# Mutating a nanobody against a bacterial response regulator

The surface covered by this nanobody combines nonpolar helical side chains, a charged stretch running from a helix into a loop, and the last residues of the target chain. The target is a bacterial response regulator transcription factor, possibly a single domain of it.

Target sequence: MGITQYAGEHALTERETDVLRQIADGRSNKQIARFLDLAEETVKTHVKNILAKLRADDRTHAVTIAVRRGIIEL

Starting nanobody: QVQLAESGGGLVQAGGSLRLSCAASGRLSSLGTIGWFRQAPGKERDFVAGILLRLNLVYYADSVKGRFTITRDNYKNTLYLQMDSLKPEDTAVYYCKGRTPLPDSDKVVYVWGQGTLVTVSS

Predicted complex (target, then binder):
Amino acid sequence: MGITQYAGEHALTERETDVLRQIADGRSNKQIARFLDLAEETVKTHVKNILAKLRADDRTHAVTIAVRRGIIEL
Amino acid sequence: QVQLAESGGGLVQAGGSLRLSCAASGRLSSLGTIGWFRQAPGKERDFVAGILLRLNLVYYADSVKGRFTITRDNYKNTLYLQMDSLKPEDTAVYYCKGRTPLPDSDKVVYVWGQGTLVTVSS
């Protein structure tokens, strides 16, 4: 694919990228928790960290940033 | 499983327009993502435009932004790509791609159409 994770102190972890991809697929935190075998509270923490790292206003904005930067693909 | 079939390709002069269609065998709403890719001879398949259907978000590659418009008709289960101001570098086989996350797992199903050739002459 040739996608390079951006370098820097705010790069997403592999788990955070997994969560963000699930968000892009329109899944709820409850669904993500079930599919990734995580507590729902852990998913909420991942979402909070994703928003902070991408400087996104909400989860939809985070997906938009990630697609434009090539962090996730369509 | 959903199948995709492209149509509307052909020969057009530079500056002209074409509208491509991607007909789905099932409901578009069952897909998570649907979009257009293209492959010029000897090159890799490149993203053109797409929709994250569950989030209702539309994206365009920079090379086509402002010239191409993606739309859909949910009654006909068809995705369209309106291509205006065509350039010779737009010459490629255009593919429709669907990506469907399974409802009860983290697995996804991908489907590609067979492609439709667009040739833009100078």
């Amino acid at each position: 694919m040739g996608i390079t994770q951006y370098a820097g102190e705010h790069a997403l972890t592999e788990r955070e990228t997994d969560v963000l991809r699930q968000i892009a697929d329109g899944r709820s935190n409850k669904q993500i928790a079930r599919f990734l075998d995580l507590a729902e509270e852990t998913v909420k923490t991942h979402v909070k960290n994703i928003l902070a790292k991408l400087r996104a206003d909400d989860r939809t904005h985070a997906v938009t940033i990630a697609v434009r930067r090539g962090i996730i693909e369509l | 499983q959903v199948q995709l079939a492209e149509s509307g390709g052909g020969l057009v002069q530079a500056g002209g327009s074409l509208r491509l269609s991607c007909a789905a065998s099932g409901r578009l709403s069952s897909l998570g993502t649907i979009g257009w890719f293209r492959q010029a001879p000897g090159k890799e398949r490149d993203f053109v435009a797409g929709i994250l259907l569950r989030l209702n978000l539309v994206y365009y590659a920079d090379s086509v932004k402002g010239r191409f418009t993606i739309t859909r008709d949910n009654y006909k289960n068809t995705l369209y790509l309106q291509m205006d101001s065509l350039k010779p570098e737009d010459t490629a086989v255009y593919y429709c791609k669907g990506r469907t996350p399974l409802p009860d797992s983290d697995k996804v199903v991908y489907v590609w159409g067979q492609g439709t050739l667009v040739t833009v002459s100078s």

All structures and binding effects here are model predictions, and experiments might show otherwise. Numbering is sequential along each chain rather than by an antibody scheme. Target residues are labelled as such; all others are the nanobody's. Each candidate is built on and compared with the incumbent, the best design so far, initially the starting nanobody.

## 1. p.Leu57Arg, p.Tyr59Phe and p.Arg99Gln

For this variant, predicted affinity declines. In the incumbent, CDR2 Leu57 rests on target Thr60, Tyr59 hydrogen-bonds to target Thr64, and CDR3 Arg99 forms a salt bridge with target Asp25. The mutations add a charge at the first site and remove the hydroxyl and charge used at the others. No reliable pose emerges, and their effects cannot be separated.

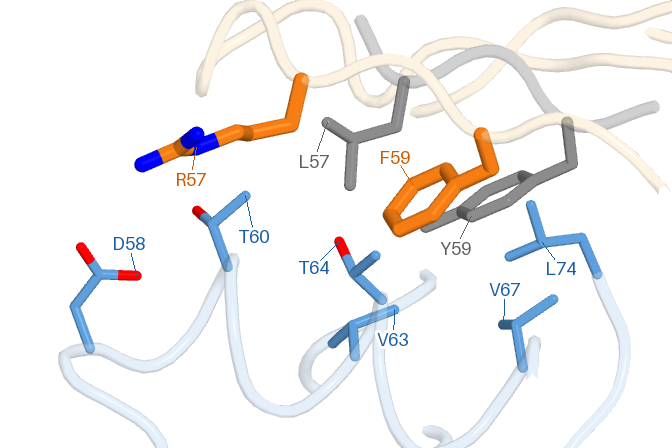
p.Tyr59Phe and p.Leu57Arg near target Thr60, Thr64 and Val67, with old side chains gray, new ones orange and target residues blue. The close-ups each come from a single predicted structure, whose polar contacts are dashed; the text follows the consensus of the predictions, so the two can differ.

## 2. p.Ser105Thr

The computed strength of binding persists. Both serine and threonine at this CDR3 position make a backbone hydrogen bond to target Arg27, so the extra methyl group appears to add little here. The incumbent stays.

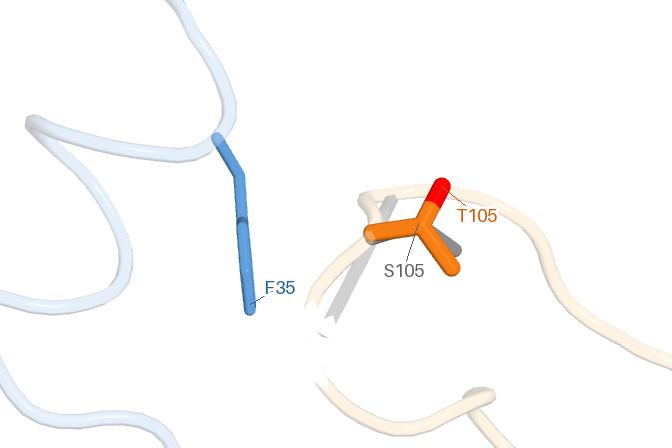
p.Ser105Thr, shown with target Phe35.

## 3. p.Gly50Glu

Introduced into CDR2, this mutation gives a severely compromised predicted affinity. Gly50 just grazes target Leu74, and the variant cannot be placed with confidence. Glutamate probably brings unwelcome bulk and charge beside that nonpolar side chain.

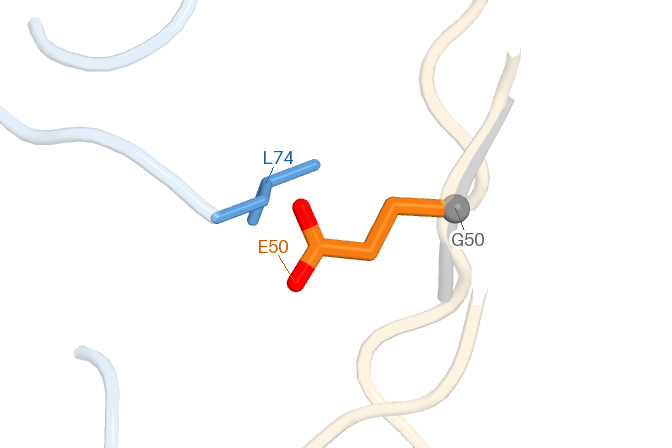
p.Gly50Glu beside target Leu74, with the variant laid onto the earlier pose.

## 4. p.Lys97Arg and p.Asp106Ala

This variant is a keeper, predicted to bind better. Arg97 retains lysine's hydrogen bond to the backbone of target Leu74, while Ala106 gives up aspartate's marginal contacts with target Gln22, Arg27 and Phe35. Nearby, Leu102 gains packing on target Arg21 and Gln22 and a backbone hydrogen bond to target Asp25, although Arg54 and Pro101 lose some packing. A better-seated CDR3 may explain the gain, and both mutations are carried forward.

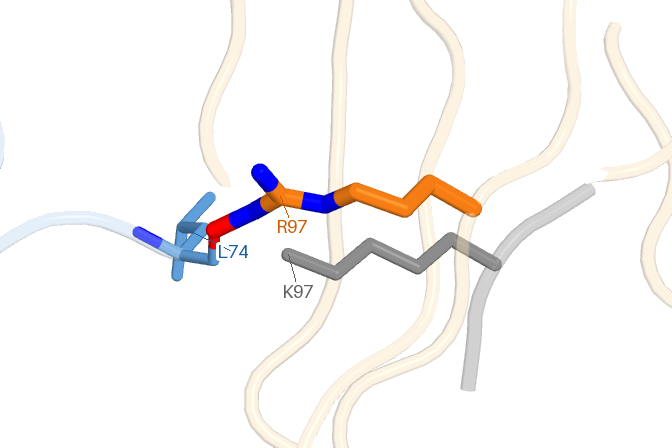
p.Lys97Arg beside target Leu74.

## 5. p.Thr33Ile, p.Arg99Met and p.Leu102Arg

This combination hurts modelled binding. CDR1 Ile33 lies against target Leu74 as threonine does, but Met99 loses the salt bridge to target Asp25, and Arg102 keeps none of leucine's packing or backbone hydrogen bonds. Arg54 takes up a salt bridge with target Asp25, apparently too little to offset the CDR3 losses.

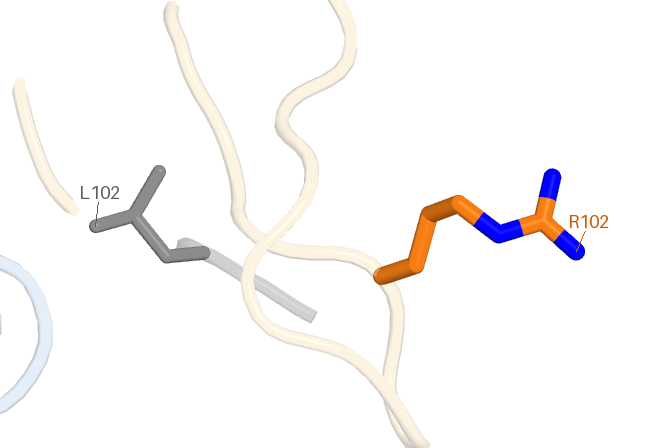
p.Leu102Arg, with the old binder laid onto the new pose and no target residue close enough to draw.

## 6. p.Gly50Asp, p.Leu52Met and p.Leu102Gly

Predicted affinity declines sharply, and the model finds no dependable pose. In the incumbent, CDR2 Leu52 sits against target Ala24 and Leu74, and Leu102 against target Arg21 and Gln22. Methionine reshapes the first contact and glycine removes the side chain behind the second. An acid at position 50 recalls candidate 3, though any of the mutations could contribute.

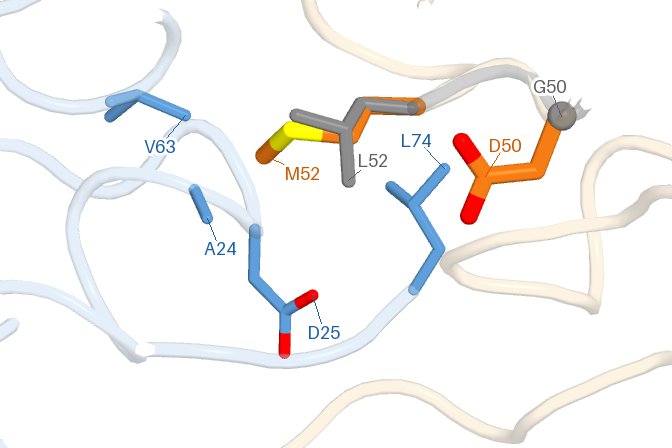
p.Leu52Met and p.Gly50Asp near target Ala24, Val63 and Leu74, with the variant laid onto the earlier pose.

## 7. p.Leu55Asp and p.Arg99Phe

The expected strength of binding shrinks greatly, and the pose becomes uncertain. CDR2 Leu55 normally covers target Ala24, Gly26 and Val63, a largely nonpolar patch ill suited to a carboxylate. Phenylalanine, meanwhile, cannot replace the salt bridge from Arg99 to target Asp25.

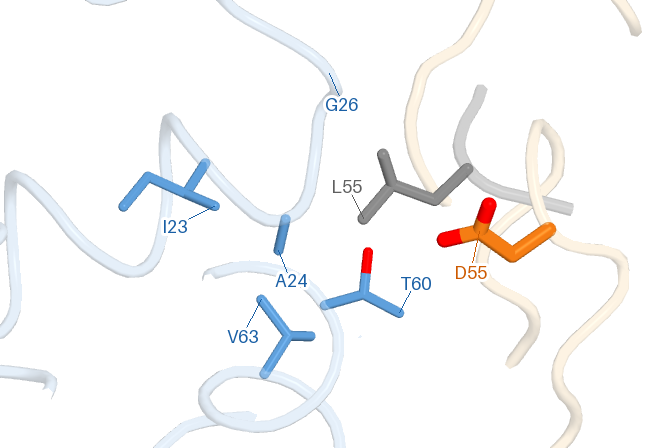
p.Leu55Asp near target Ala24, Gly26 and Val63.

## 8. p.Ser105Thr

Introduced into the present incumbent, this mutation gives an improved predicted affinity and is retained. Ser105 has no stable contact in this background, and threonine restores the backbone hydrogen bond to target Arg27. The pose shifts, with Arg54 gaining hydrogen bonds to the backbone of target Ile23 and Ala24, at the cost of some packing elsewhere. The contrast with candidate 2 suggests that the branched side chain helps when the loop has a contact to recover.

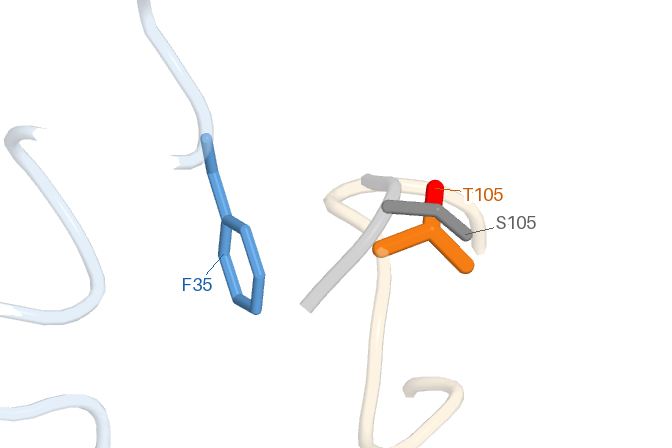
p.Ser105Thr with target Phe35, the old binder laid onto the new pose.

## 9. p.Arg99His and p.Pro101Lys

This variant is dropped, being predicted to bind worse. His99 only brushes target Asp25, forfeiting the salt bridge. Lys101 keeps proline's contact with that aspartate but brings a positive charge close to target Arg27. Both changes look electrostatically unfavorable, and the shifted pose also loses the hydrogen bonds of Arg54.

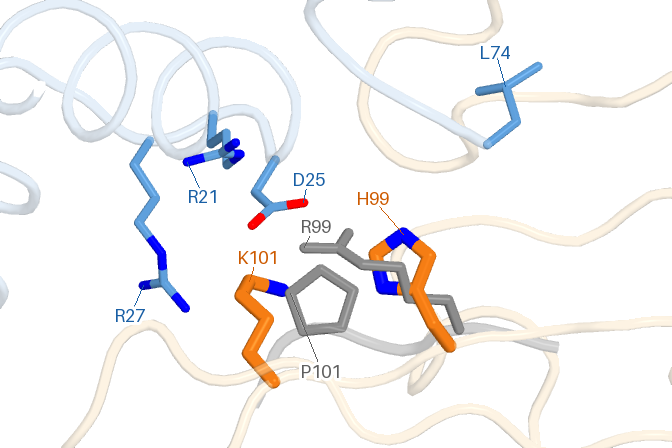
p.Pro101Lys and p.Arg99His near target Arg21, Asp25 and Arg27.

## 10. p.Arg99Lys and p.Lys107Asn

Together these mutations hurt computed binding. Lys99 is still positive, yet it hydrogen-bonds to the backbone of target Glu73 instead of pairing with target Asp25. Asn107 loses a faint contact with target Arg27, and Arg54 loses its hydrogen bonds as the pose moves. Charge alone seems insufficient at position 99, where arginine's reach and forked tip may matter.

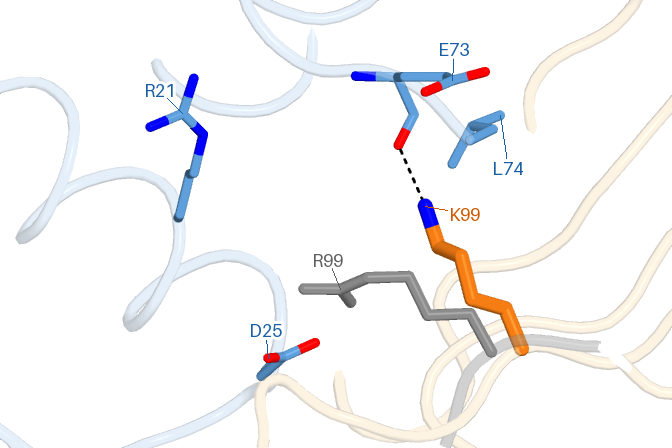
p.Arg99Lys among target Arg21, Asp25, Glu73 and Leu74.

## 11. p.Gly32Leu

Predicted affinity improves, making this the new incumbent. CDR1 Gly32 has no lasting contact, whereas leucine packs against target Asp25, plausibly filling unused space. In the adjusted pose, framework Phe47 regains target Leu74 and Leu55 regains target Ala24. The gain comes despite Thr33 losing its packing and Arg54 giving up its hydrogen bonds and approaching the like-charged target Arg27.

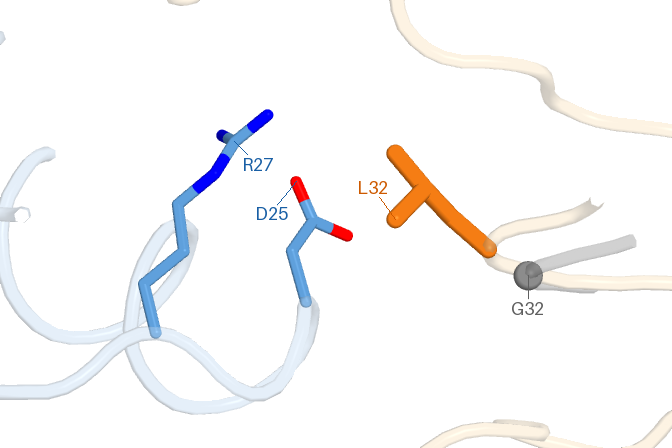
p.Gly32Leu near target Asp25 and Arg27.

## 12. p.Asp104Gly

The modelled strength of binding persists, and the incumbent stands. CDR3 Asp104 forms a salt bridge with target Arg34 in the starting design but no longer holds any steady contact. Glycine makes none either, so little appears to be at stake.

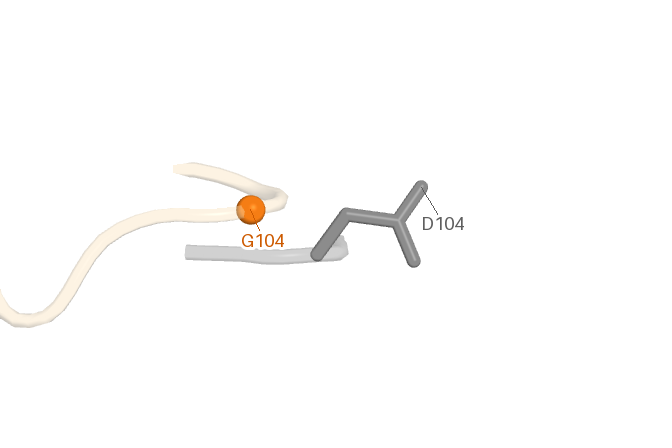
p.Asp104Gly, with no target residue close enough to draw.

## 13. p.Arg54Lys, p.Thr100Leu and p.Val109Tyr

These mutations give a predicted affinity that is conserved, and they are not adopted. Like arginine, CDR2 Lys54 lies against target Asp25 and Gly26, and it avoids the close approach to target Arg27 without evident benefit. CDR3 positions 100 and 109 make no consistent contact before or after.

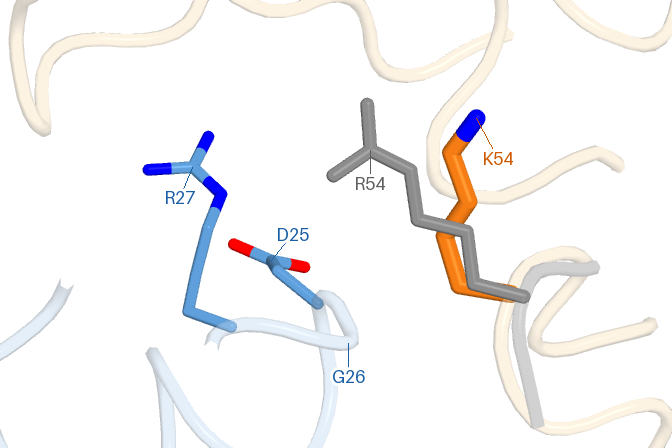
p.Arg54Lys near target Asp25, Gly26 and Arg27.

## 14. p.Lys107Leu

The prediction is no gain, no loss, so the incumbent remains. Neither lysine nor leucine engages the target steadily from this CDR3 position, which probably explains why the charge is dispensable.

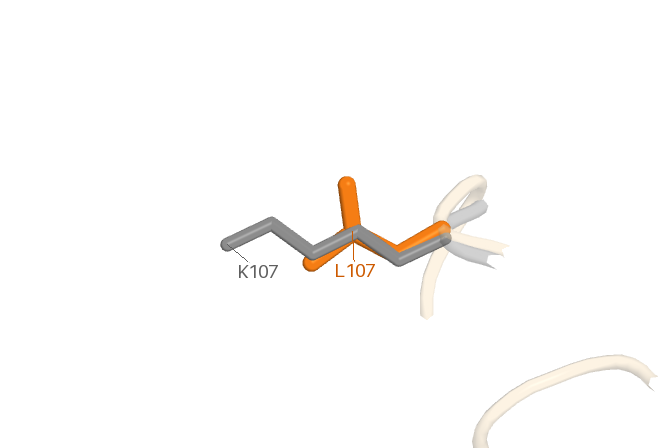
p.Lys107Leu, with no target residue near enough to be shown.

## 15. p.Arg54Lys, p.Asn56Gly and p.Val109Tyr

This set neither helps nor hurts computed binding and is left aside. Lys54 again preserves the packing on target Asp25 and Gly26, suggesting that either long basic side chain serves. Positions 56 and 109 stay out of regular contact.

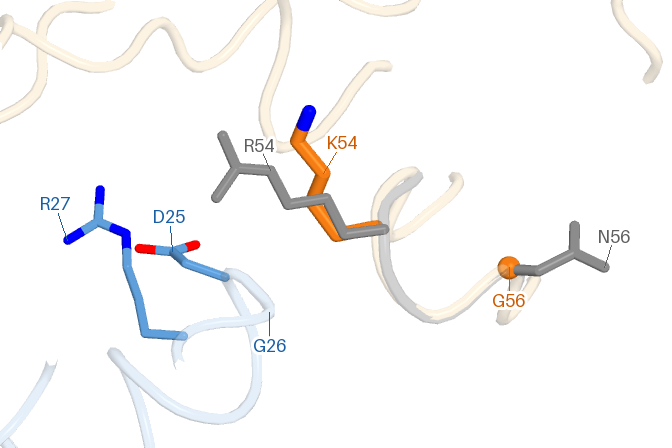
p.Arg54Lys and p.Asn56Gly, shown with target Asp25, Gly26 and Arg27.

## 16. p.Leu32Trp and p.Ala106Pro

Predicted affinity declines. Trp32 keeps the contact with target Asp25, extends to target Gly26 and hydrogen-bonds to the backbone of target Ala24. Pro106 rests on target Phe35, as alanine now does. The pose shifts, gaining some packing but taking Phe47 off target Leu74 and Arg54 off target Gly26. The large ring or the rigid proline may disturb the overall fit.

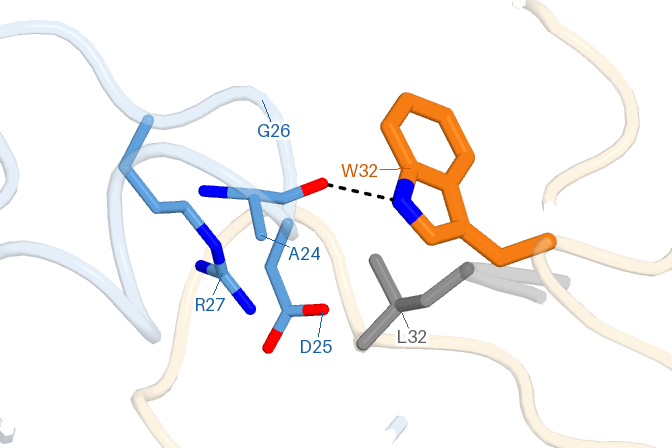
p.Leu32Trp near target Ala24, Asp25, Gly26 and Arg27.

## 17. p.Leu32Met and p.Ala106Leu

The expected strength of binding shrinks. Met32 meets target Asp25 as leucine does, and Leu106 adds target Leu36 to alanine's contact with target Phe35. These contacts do not account for the decline.

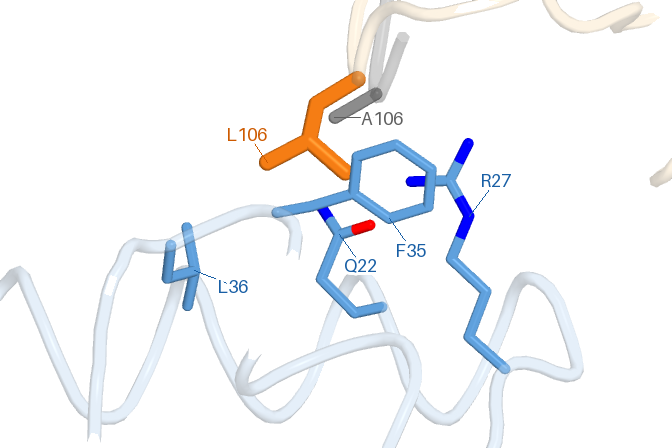
p.Ala106Leu near target Phe35 and Leu36.

## 18. p.Leu52Val and p.Leu55Phe

Introduced together, these mutations give a heavily compromised predicted affinity. The shorter Val52 only skims target Ala24 and Leu74, against which leucine packs. Phe55 keeps target Gly26 but loses target Ala24 and Val63, and Tyr59 loses its hydrogen bond to target Thr64. Both replacements are hydrophobic, so shape is the likely problem.

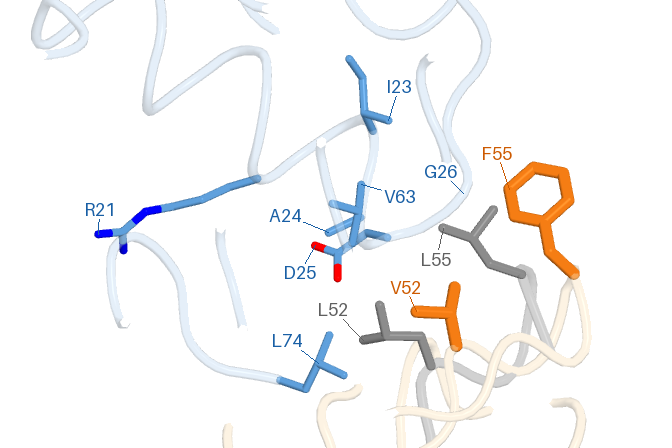
p.Leu55Phe and p.Leu52Val near target Ala24, Gly26, Val63 and Leu74.

## 19. p.Thr33Ala, p.Thr100Leu and p.Asp104Gly

This variant is kept, with better predicted binding. Ala33 retains threonine's light touch on target Leu74 but not on target Arg21, Leu100 makes no steady contact, and Gly104 just reaches target Phe35. Arg54 gains a hydrogen bond to the backbone of target Asp25, which may contribute. Candidates 12 and 13 make p.Thr33Ala a tempting explanation, but no variant isolates it.

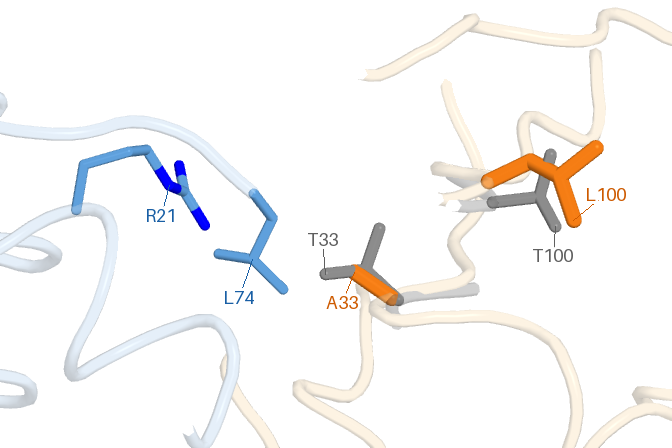
p.Thr33Ala and p.Thr100Leu, shown with target Arg21 and Leu74.

## The final design

Candidate 19 is the best overall, with a confidently modelled interface and far better predicted binding than the start. It carries p.Gly32Leu, p.Thr33Ala, p.Lys97Arg, p.Thr100Leu, p.Asp104Gly, p.Ser105Thr and p.Asp106Ala.

Final sequence: QVQLAESGGGLVQAGGSLRLSCAASGRLSSLLAIGWFRQAPGKERDFVAGILLRLNLVYYADSVKGRFTITRDNYKNTLYLQMDSLKPEDTAVYYCRGRLPLPGTAKVVYVWGQGTLVTVSS

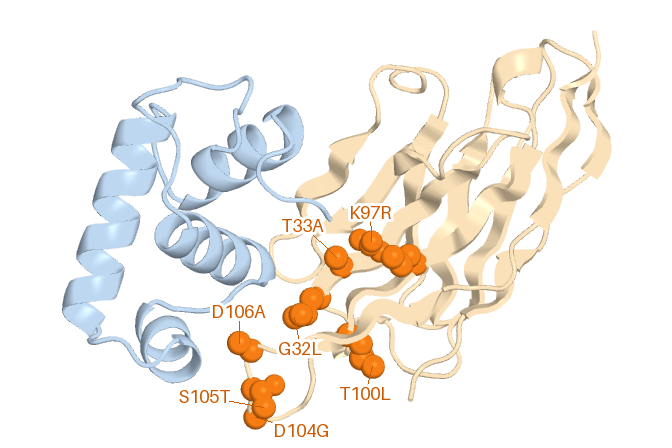
The final complex, with the target pale blue, the nanobody pale orange and side chains that differ from the start as orange spheres.

## What this target wants from a binder

The predictions favor a close nonpolar fit over target Ala24, Thr60, Val63, Val67 and Leu74, supplied by Phe47, Leu52, Leu55, Leu57 and Tyr59. The tyrosine also hydrogen-bonds to target Thr64, and Arg97 holds the backbone of target Leu74.

At target Asp25, they favor a salt bridge from Arg99, packing from Leu32 and a long basic side chain at position 54. Every candidate replacing Arg99 fares worse, although each carries other mutations. In CDR3, Ala106 suffices against target Phe35, and Thr105 helps in one of the two backgrounds tried.

The predictions disfavor acids at position 50 and, on the evidence of combined mutations, reshaping Leu52 or Leu55, charging position 55, or placing lysine at position 101 beside target Arg27. Replacing Leu32 while enlarging Ala106 also fares poorly despite added contacts, so the fit of the whole interface appears to matter more than extra bulk.